# Exploring a minibinder interface with peptide deformylase

Target, peptide deformylase from Bdellovibrionota: MKYKTLLVLITLLFSFTSYADNLEIIQIGHPTLRAQAEEVHFADIQSPAFQKLVDDMISTMGSAGGVGLAAPQVNKSLRIFVMKSWPGVQLTVVINPKVEYLEEFGKKDSVEGCLSIPGKNLKLKRFKKIHISYFDRKGEYISKELDGFGAIIAQHEYDHLNGILIVDLVEQMFSQINFSGYANAPLM

Starting binder, 64 residues: MKFFTDEEVEFLNEVFGSDDDDYDDEYQEFLVYLKENYPEEYEEEDEKNKRLLFKRFMYEFEIA

Predicted complex (target, then binder):
């Protein structure tokens, strides 16, 4: 008990006193974006190096203004993505995901940007609902259905793990536009 | 209060069309977001303007 409590406190202090680094986001054309990402070994999830990678990815996503980020985008060919909190959804760390597309609910149009494909907004189709199972950063198994923005984000990030980019799915492309009347309206 | 020019409205309608039924879940999530972060806009704007704000939000939605 005392040893485990001390280890938890040391880990918490390390995480608390550590700062995350911003990683370079690689751009379309980089071969890692086209690779099949490797599964994370379950035993490695608790390692300090893995937890630092997760923290670095969260920091990188936030600094770049994204709502999701996959490890291949920071040149780590691992089956991890992170996503930002959304109303009713906590910040999610997603390890070794498996996705089932619930085709009975149909598809919808989505307009998506990608941090690895700057300056373009692409219109493509996404499934309205998915079932996703994965391990969180504590190594706990999660299994749930997603809809709304959470489903869209999860499908986008899952595609990165399989070497799929939104340019592969695009039906229409739009240039970025600066809106005049709602200055600094962020995505979140 | 005017949030959009006619050109901006035309652009958003070109991108997303005028029928938003497919986005019902996203729109409800957006209304929660709007109420939490822009409560004056949430209370003051009519449904038409909220739908335009939503289309802008979707267009500016930078995933990864």
């Amino acid at each position: 008990m005392k040893y485990k409590t001390l280890l938890v406190l040391i880990t918490l202090l390390f995480s608390f006193t550590s700062y995350a680094d911003n990683l370079e986001i690689i751009q379309i054309g980089h071969p890692t974006l086209r690779a099949q990402a490797e599964e994370v070994h379950f035993a490695d999830i608790q390692s300090p190096a893995f937890q630092k990678l997760v923290d670095d990815m969260i920091s990188t996503m936030g600094s770049a203004g994204g709502v999701g980020l996959a490890a291949p985008q920071v040149n780590k060919s691992l089956r991890i993505f992170v996503m930002k909190s959304w109303p009713g959804v906590q910040l999610t760390v997603v390890i070794n995901p498996k996705v089932e597309y619930l085709e009975e609910f149909g598809k919808k149009d989505s307009v998506e940007g990608c941090l690895s494909i700057p300056g373009k907004n692409l219109k493509l189709k996404r499934f309205k609902k998915i079932h996703i199972s994965y391990f969180d950063r504590k190594g706990e198994y999660i299994s749930k259905e997603l809809d709304g923005f959470g489903a869209i984000i999860a499908q986008h990030e899952y595609d990165h793990l399989n070497g799929i980019l939104i340019v592969d799915l695009v039906e229409q492309m739009f240039s970025q536009i600066n809106f005049s009347g709602y200055a600094n309206a962020p995505l979140m | 209060m005017k949030f959009f020019t006619d050109e901006e409205v035309e652009f958003l309608n070109e991108v997303f069309g005028s029928d938003d039924d497919d986005y019902d879940d996203e729109y409800q999530e957006f209304l929660v977001y709007l109420k939490e972060n822009y409560p004056e806009e949430y209370e003051e704007e009519d449904e038409k303007n909220k739908r335009l704000l939503f289309k802008r939000f979707m267009y500016e939605f930078e995933i990864a």

The binder's C-terminal tail lies in a cleft lined by target Val67, Gly68, Glu112, Leu115, Ile153 and His156. Its three helices cover the target surface around Trp86, Lys108, Phe149, Phe174 and Phe179. All structures and binding effects described here are computed predictions, not measurements.

## F54A, R56L and E62K

Problem: In binder helix 3, Phe54 touches target Phe149, while Arg56 contacts target Phe179, Tyr182 and Ala185. The tail's Glu62 hydrogen-bonds to target Val67 and Cys114. What follows from two shorter side chains and a charge reversal?

Solution: The modelled interface deteriorates, so the starting design stays. No reliable pose emerges; lost packing or the reversed charge could be responsible.

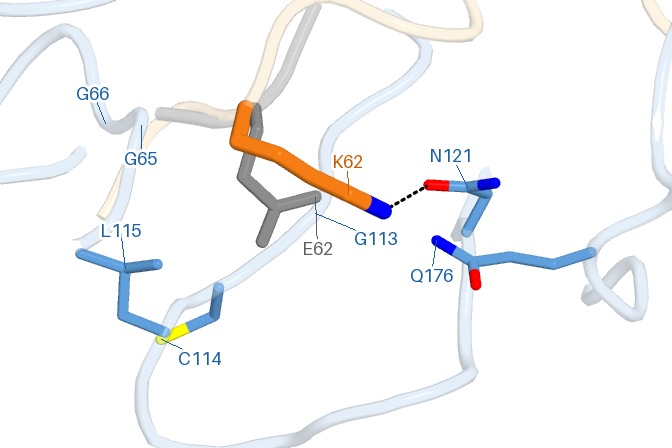
E62K near target Gly113, Cys114 and Leu115, with the old side chain gray, the new one orange and target residues blue. Dashes in these pictures mark polar contacts in a single prediction; the description keeps to bonds found in a majority of the models.

## Y38I, F54L and I63W

Problem: Binder loop residue Tyr38 grazes target Pro186, Phe54 meets target Phe149, and Ile63 sits among target Val67, Glu112, Ile153 and His156. How does this hydrophobic reshuffle fare?

Solution: The modelled interface holds steady, and the variant is set aside. Ile38 reaches target Leu187, and Leu54 retains target Phe149. Trp63 gains target Phe149 and Ile152 but loses His156, while binder Phe61 loses target Phe149 and Ile153. Gains and losses may cancel.

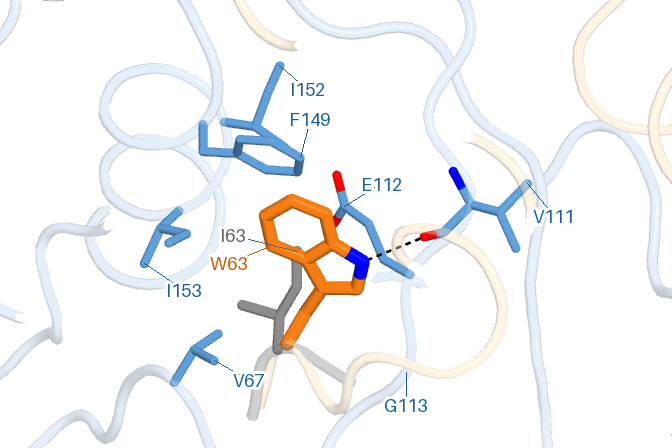
I63W among target Val67, Glu112, Phe149 and Ile153.

## D25T, E26G and L53A

Problem: In binder helix 2, Asp25 lies near the like-charged target Asp147, while Glu26 forms a salt bridge with target Lys108 and touches Gly148, Phe149 and Ile152. In helix 3, Leu53 meets target Tyr182. What does replacing them do?

Solution: The variant is dropped because the modelled interface deteriorates, leaving no dependable pose. Glycine cannot form the salt bridge and tends to destabilize helices, making E26G a plausible but unproven cause.

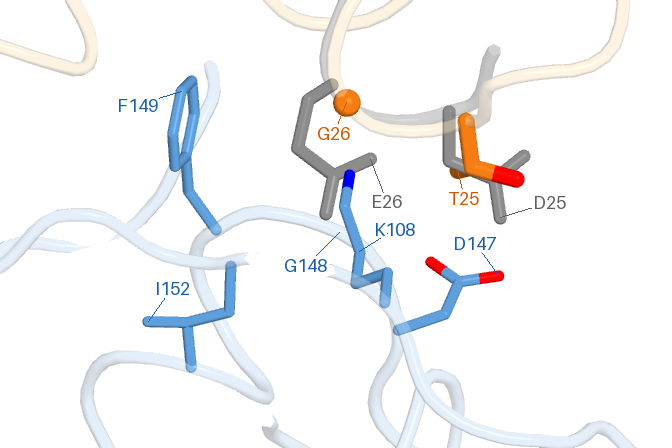
E26G and D25T beside target Lys108, Asp147 and Phe149.

## F61V and A64G

Problem: In the binder's tail, Phe61 contacts target Val67, Trp86, Phe149 and Ile153. Ala64 touches target Gly68 and hydrogen-bonds to Leu115. What happens when both shrink?

Solution: The modelled interface improves, and both mutations carry forward. Val61 contacts target Val67 and Met188, and binder Ile63 now reaches target Phe149. The Gly64 backbone adds hydrogen bonds to target Gly68, Gln73, His156, Glu157 and His160. Less bulk probably lets the terminus settle against these polar groups, though neither mutation is tested alone.

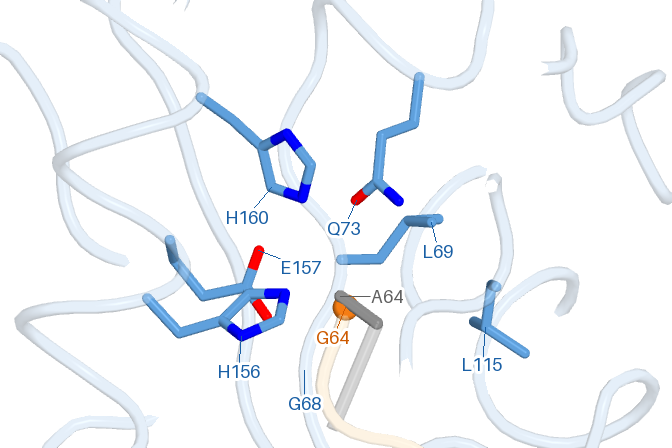
A64G among target Gln73, His156, Glu157 and His160.

## F11Y, V15S and V61T

Problem: In binder helix 1, Phe11 rests against target Ser175 and Ile177, and Val15 against target Val111 and Phe174. Val61 touches target Val67 and Met188. How does a hydroxyl at each position fare?

Solution: The modelled interface deteriorates sharply, and the best design so far stands. There is no trustworthy pose to inspect, but hydroxyls on largely nonpolar patches may shed water without finding new hydrogen-bond partners.

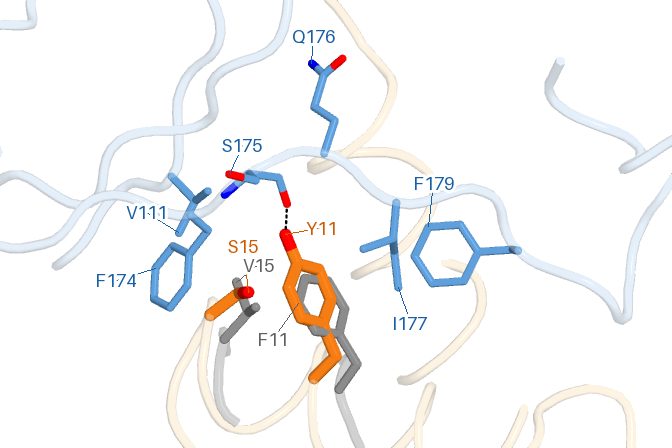
F11Y and V15S near target Val111, Phe174 and Ile177.

## Y38S, R56K and E60M

Problem: Binder Tyr38 now rests on target Pro186. In helix 3, Arg56 and Glu60 both touch target Phe179, and Arg56 also meets target Tyr182. Do their identities matter?

Solution: Little changes in the modelled interface, and none of the mutations is kept. Ser38 only skims target Pro186, but Lys56 and Met60 retain target Phe179, and Lys56 hydrogen-bonds to the target's Ala183 backbone. Different long side chains can apparently cover this aromatic ring.

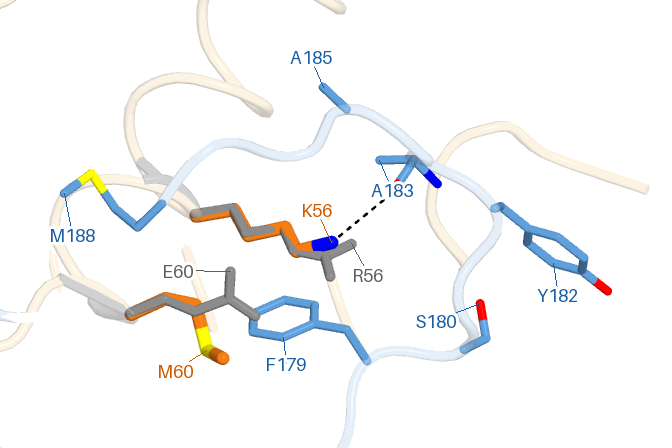
R56K and E60M near target Phe179, Tyr182 and Ala183.

## Y59F and E62Q

Problem: Tyr59, in binder helix 3, hydrogen-bonds to target Asn121 and Ser175 and touches Phe179. Binder Glu62 contacts target Val67, Cys114 and Leu115. What comes of removing a hydroxyl and a charge?

Solution: This becomes the best design so far, as the modelled interface improves. Phe59 gives up those hydrogen bonds but adds packing against target Phe174 and Gln176. Gln62 preserves glutamate's contacts and adds target Gly113. Both replacements may be easier to bury, although their contributions cannot be separated.

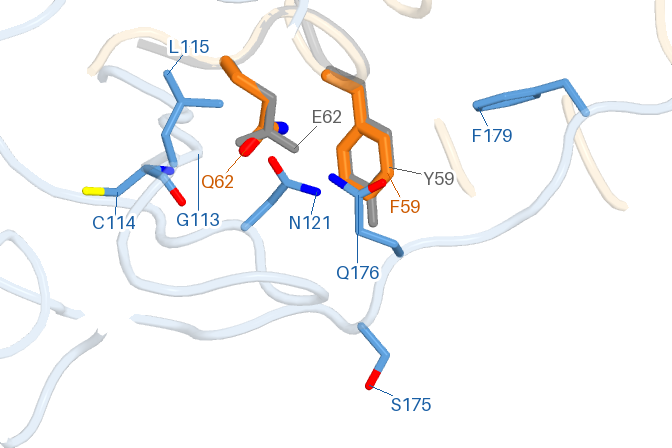
Y59F and E62Q near target Cys114, Leu115, Asn121 and Phe179.

## V15W and I63Y

Problem: Binder Val15 touches target Val111 and Phe174, while Ile63 nestles among target Val67, Glu112, Phe149, Ile153 and His156. How do aromatic replacements fare?

Solution: With these rings, the modelled interface deteriorates, and both are discarded. Trp15 adds target Asn121, but binder Phe59 loses target Phe174. Tyr63 trades target Phe149 for Ile152. The earlier variant with tryptophan at 63 holds steady, so crowding at 15 or a poorly accommodated tyrosine hydroxyl seems likelier than bulk at 63 alone.

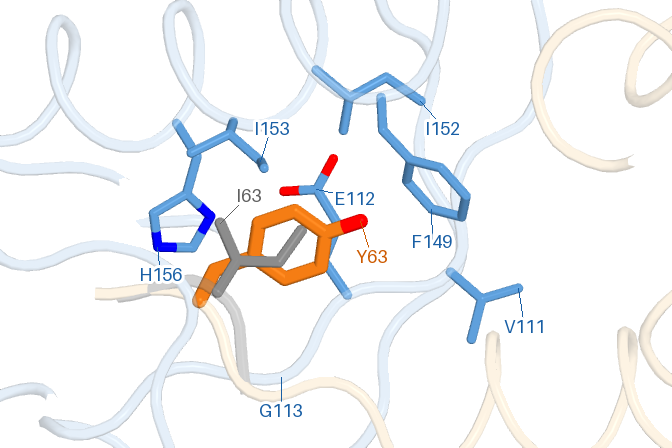
I63Y among target Glu112, Phe149, Ile152 and His156.

## D6E, Y23L and D24E

Problem: Tyr23, in binder helix 2, leans on target Asp109. Binder Asp6 and Asp24 have no lasting target partners. What results from removing the ring and lengthening both acids?

Solution: The modelled interface stays much the same, so nothing carries forward. Leu23 only brushes target Asp109, while binder Asp22 gains a salt bridge with target Lys128, perhaps compensating.

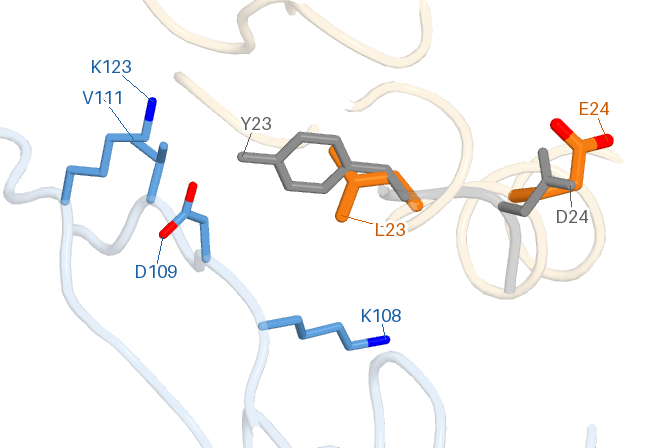
Y23L and D24E with target Lys108 and Asp109.

## Y23L and E41I

Problem: Binder Tyr23 contacts target Asp109, and loop residue Glu41 contacts target Tyr182. What do aliphatic side chains do here?

Solution: They leave the modelled interface essentially unchanged and are not retained. Each makes only glancing contact with its predecessor's partner, suggesting that these contacts contribute little.

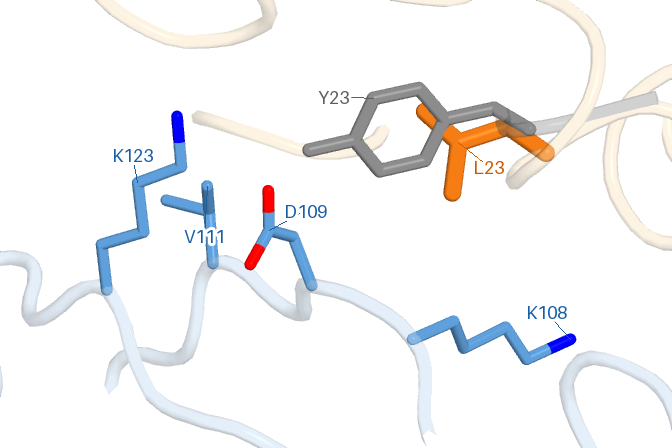
Y23L near target Lys108 and Asp109.

## F59Y and Q62L

Problem: Binder Phe59 lies against target Asn121, Phe174, Gln176 and Phe179. Gln62 touches target Gly113 and Leu115 and hydrogen-bonds to the Cys114 backbone. What if the hydroxyl returns and the amide goes?

Solution: The modelled interface deteriorates; Phe59 and Gln62 stay. Tyr59 again hydrogen-bonds to target Ser175, while Leu62 keeps its packing but loses the bond to target Cys114. That loss, the cost of burying a hydroxyl, or both could explain the result.

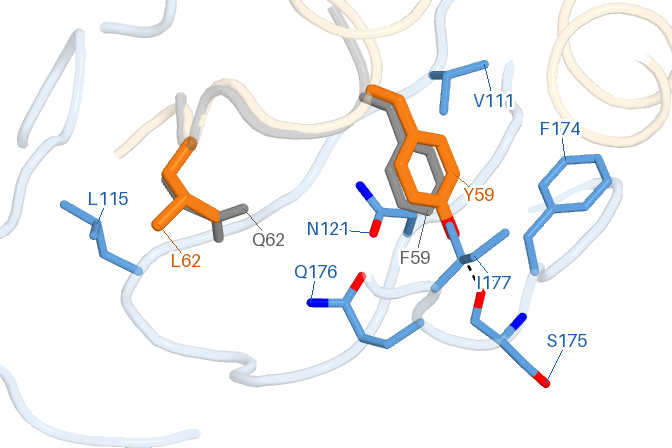
F59Y and Q62L near target Leu115, Asn121 and Ser175.

## E14K and D25L

Problem: Glu14, in binder helix 1, touches target Phe174. Asp25, in helix 2, scarcely reaches target Lys108 and Gly148. What follows from replacing both acids?

Solution: Both mutations are adopted, because the modelled interface improves. Lys14 retains target Phe174, Leu25 settles against target Asp147 and Gly148, and binder Glu26 gains packing with target Lys108. Leucine plausibly offers contact without repulsion beside the target's aspartate, though the charge reversal at 14 may also contribute.

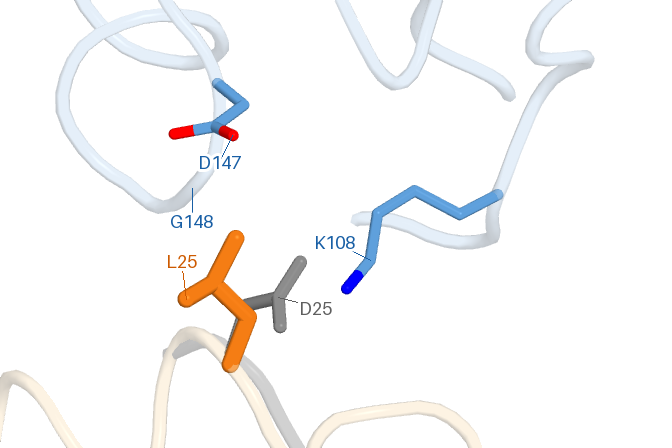
D25L beside target Lys108, Asp147 and Gly148.

## D6E and S18T

Problem: Neither Asp6 in binder helix 1 nor Ser18 in the following loop touches the target consistently. Does an extra carbon on each matter?

Solution: The modelled interface is about the same, and the variant is left behind. Glu6 and Thr18 also lack steady partners, which probably explains the result.

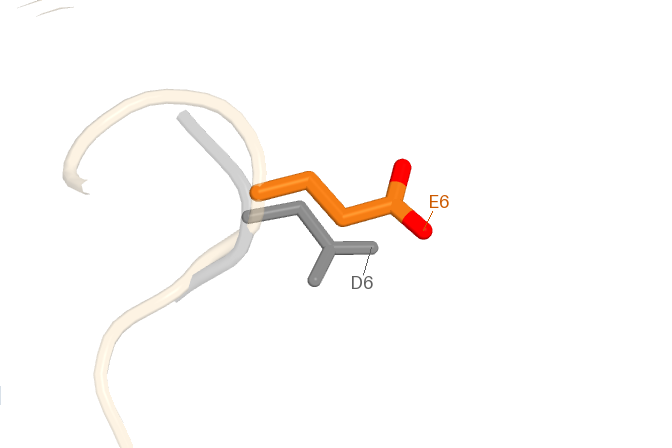
D6E, with no target residue close enough to draw.

## D19N, D24E and E43D

Problem: Binder loop residues Asp19 and Glu43, like Asp24 in helix 2, make no persistent target contact. What do conservative mutations do here?

Solution: The modelled interface improves, and all three are kept. None of the new residues engages the target steadily. Elsewhere, binder Tyr38 gains a hydrogen bond to target Met188, while binder Arg56 loses one to target Tyr182. The contacts do not explain the improvement.

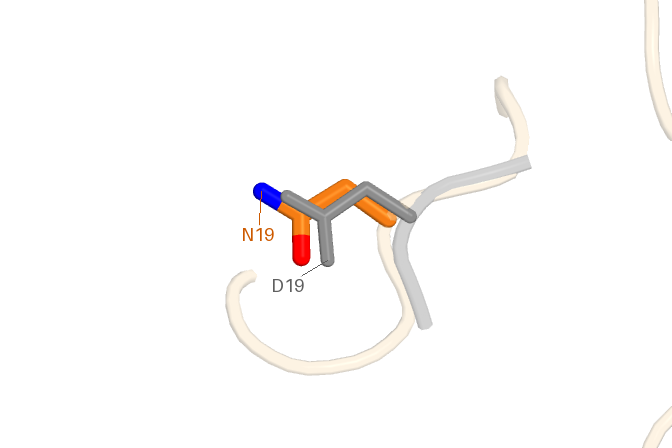
D19N, with no target residue near enough to show.

## D6E and E41I

Problem: Binder Asp6 has no stable target partner, and Glu41 now just grazes target Leu187. How do a longer acid and a hydrophobic loop residue fare?

Solution: No appreciable change appears in the modelled interface, so the best design so far remains. Ile41 meets target Tyr182 and binder Arg56 hydrogen-bonds to target Gly181, apparently to little benefit.

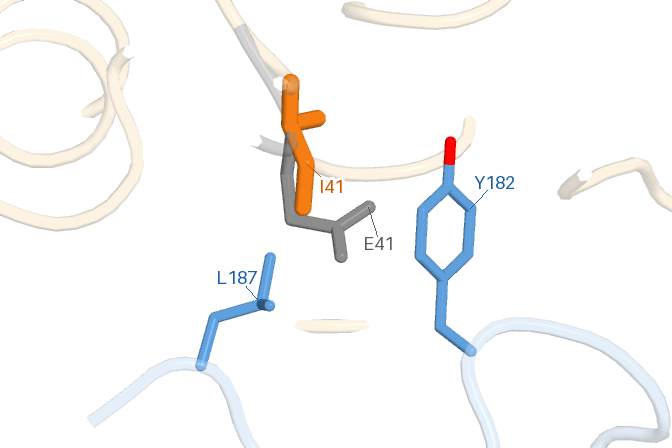
E41I near target Tyr182 and Leu187.

## What this target wants from a binder

The best design overall: MKFFTDEEVEFLNKVFGSNDDDYELEYQEFLVYLKENYPEEYDEEDEKNKRLLFKRFMFEVQIG

It carries E14K, D19N, D24E, D25L, E43D, Y59F, F61V, E62Q and A64G. Its modelled interface is confidently predicted and improves greatly on the starting one.

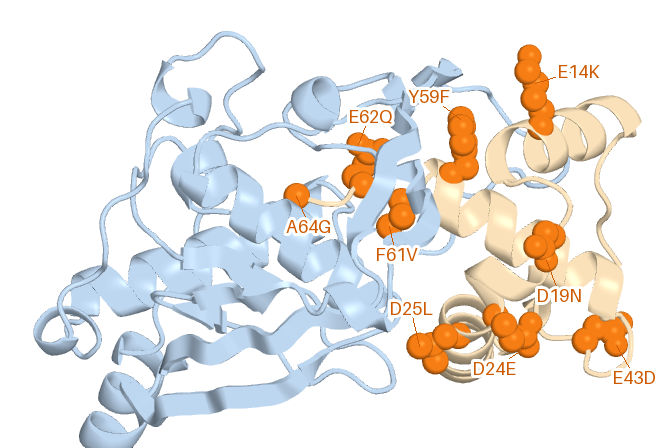
The final complex, with the target pale blue, the binder pale orange and side chains that differ from the start as orange spheres.

The predictions favor a compact binder tail: valine at 61, glutamine at 62 beside target Gly113 and Leu115, isoleucine at 63 against target Val67, Phe149 and Ile153, and glycine at 64, whose backbone reaches target Gln73, His156 and Glu157.

Along the helices, they favor nonpolar Phe11, Val15 and Phe59 over the target patch formed by Val111, Phe174, Ile177 and Phe179, with long side chains at binder positions 56 and 60. Leu25 suits the surface at target Asp147, and Glu26 pairs with target Lys108. Binder Glu29 and Phe57 both contact target Trp86 and Phe149, but remain untested.

The predictions disfavor variants that add hydroxyls to the nonpolar contacts, combine large aromatics at 15 and 63, cut contacting helix residues down to glycine or alanine, or place lysine or leucine at 62. Because every variant combines mutations, these preferences for individual positions remain inferences.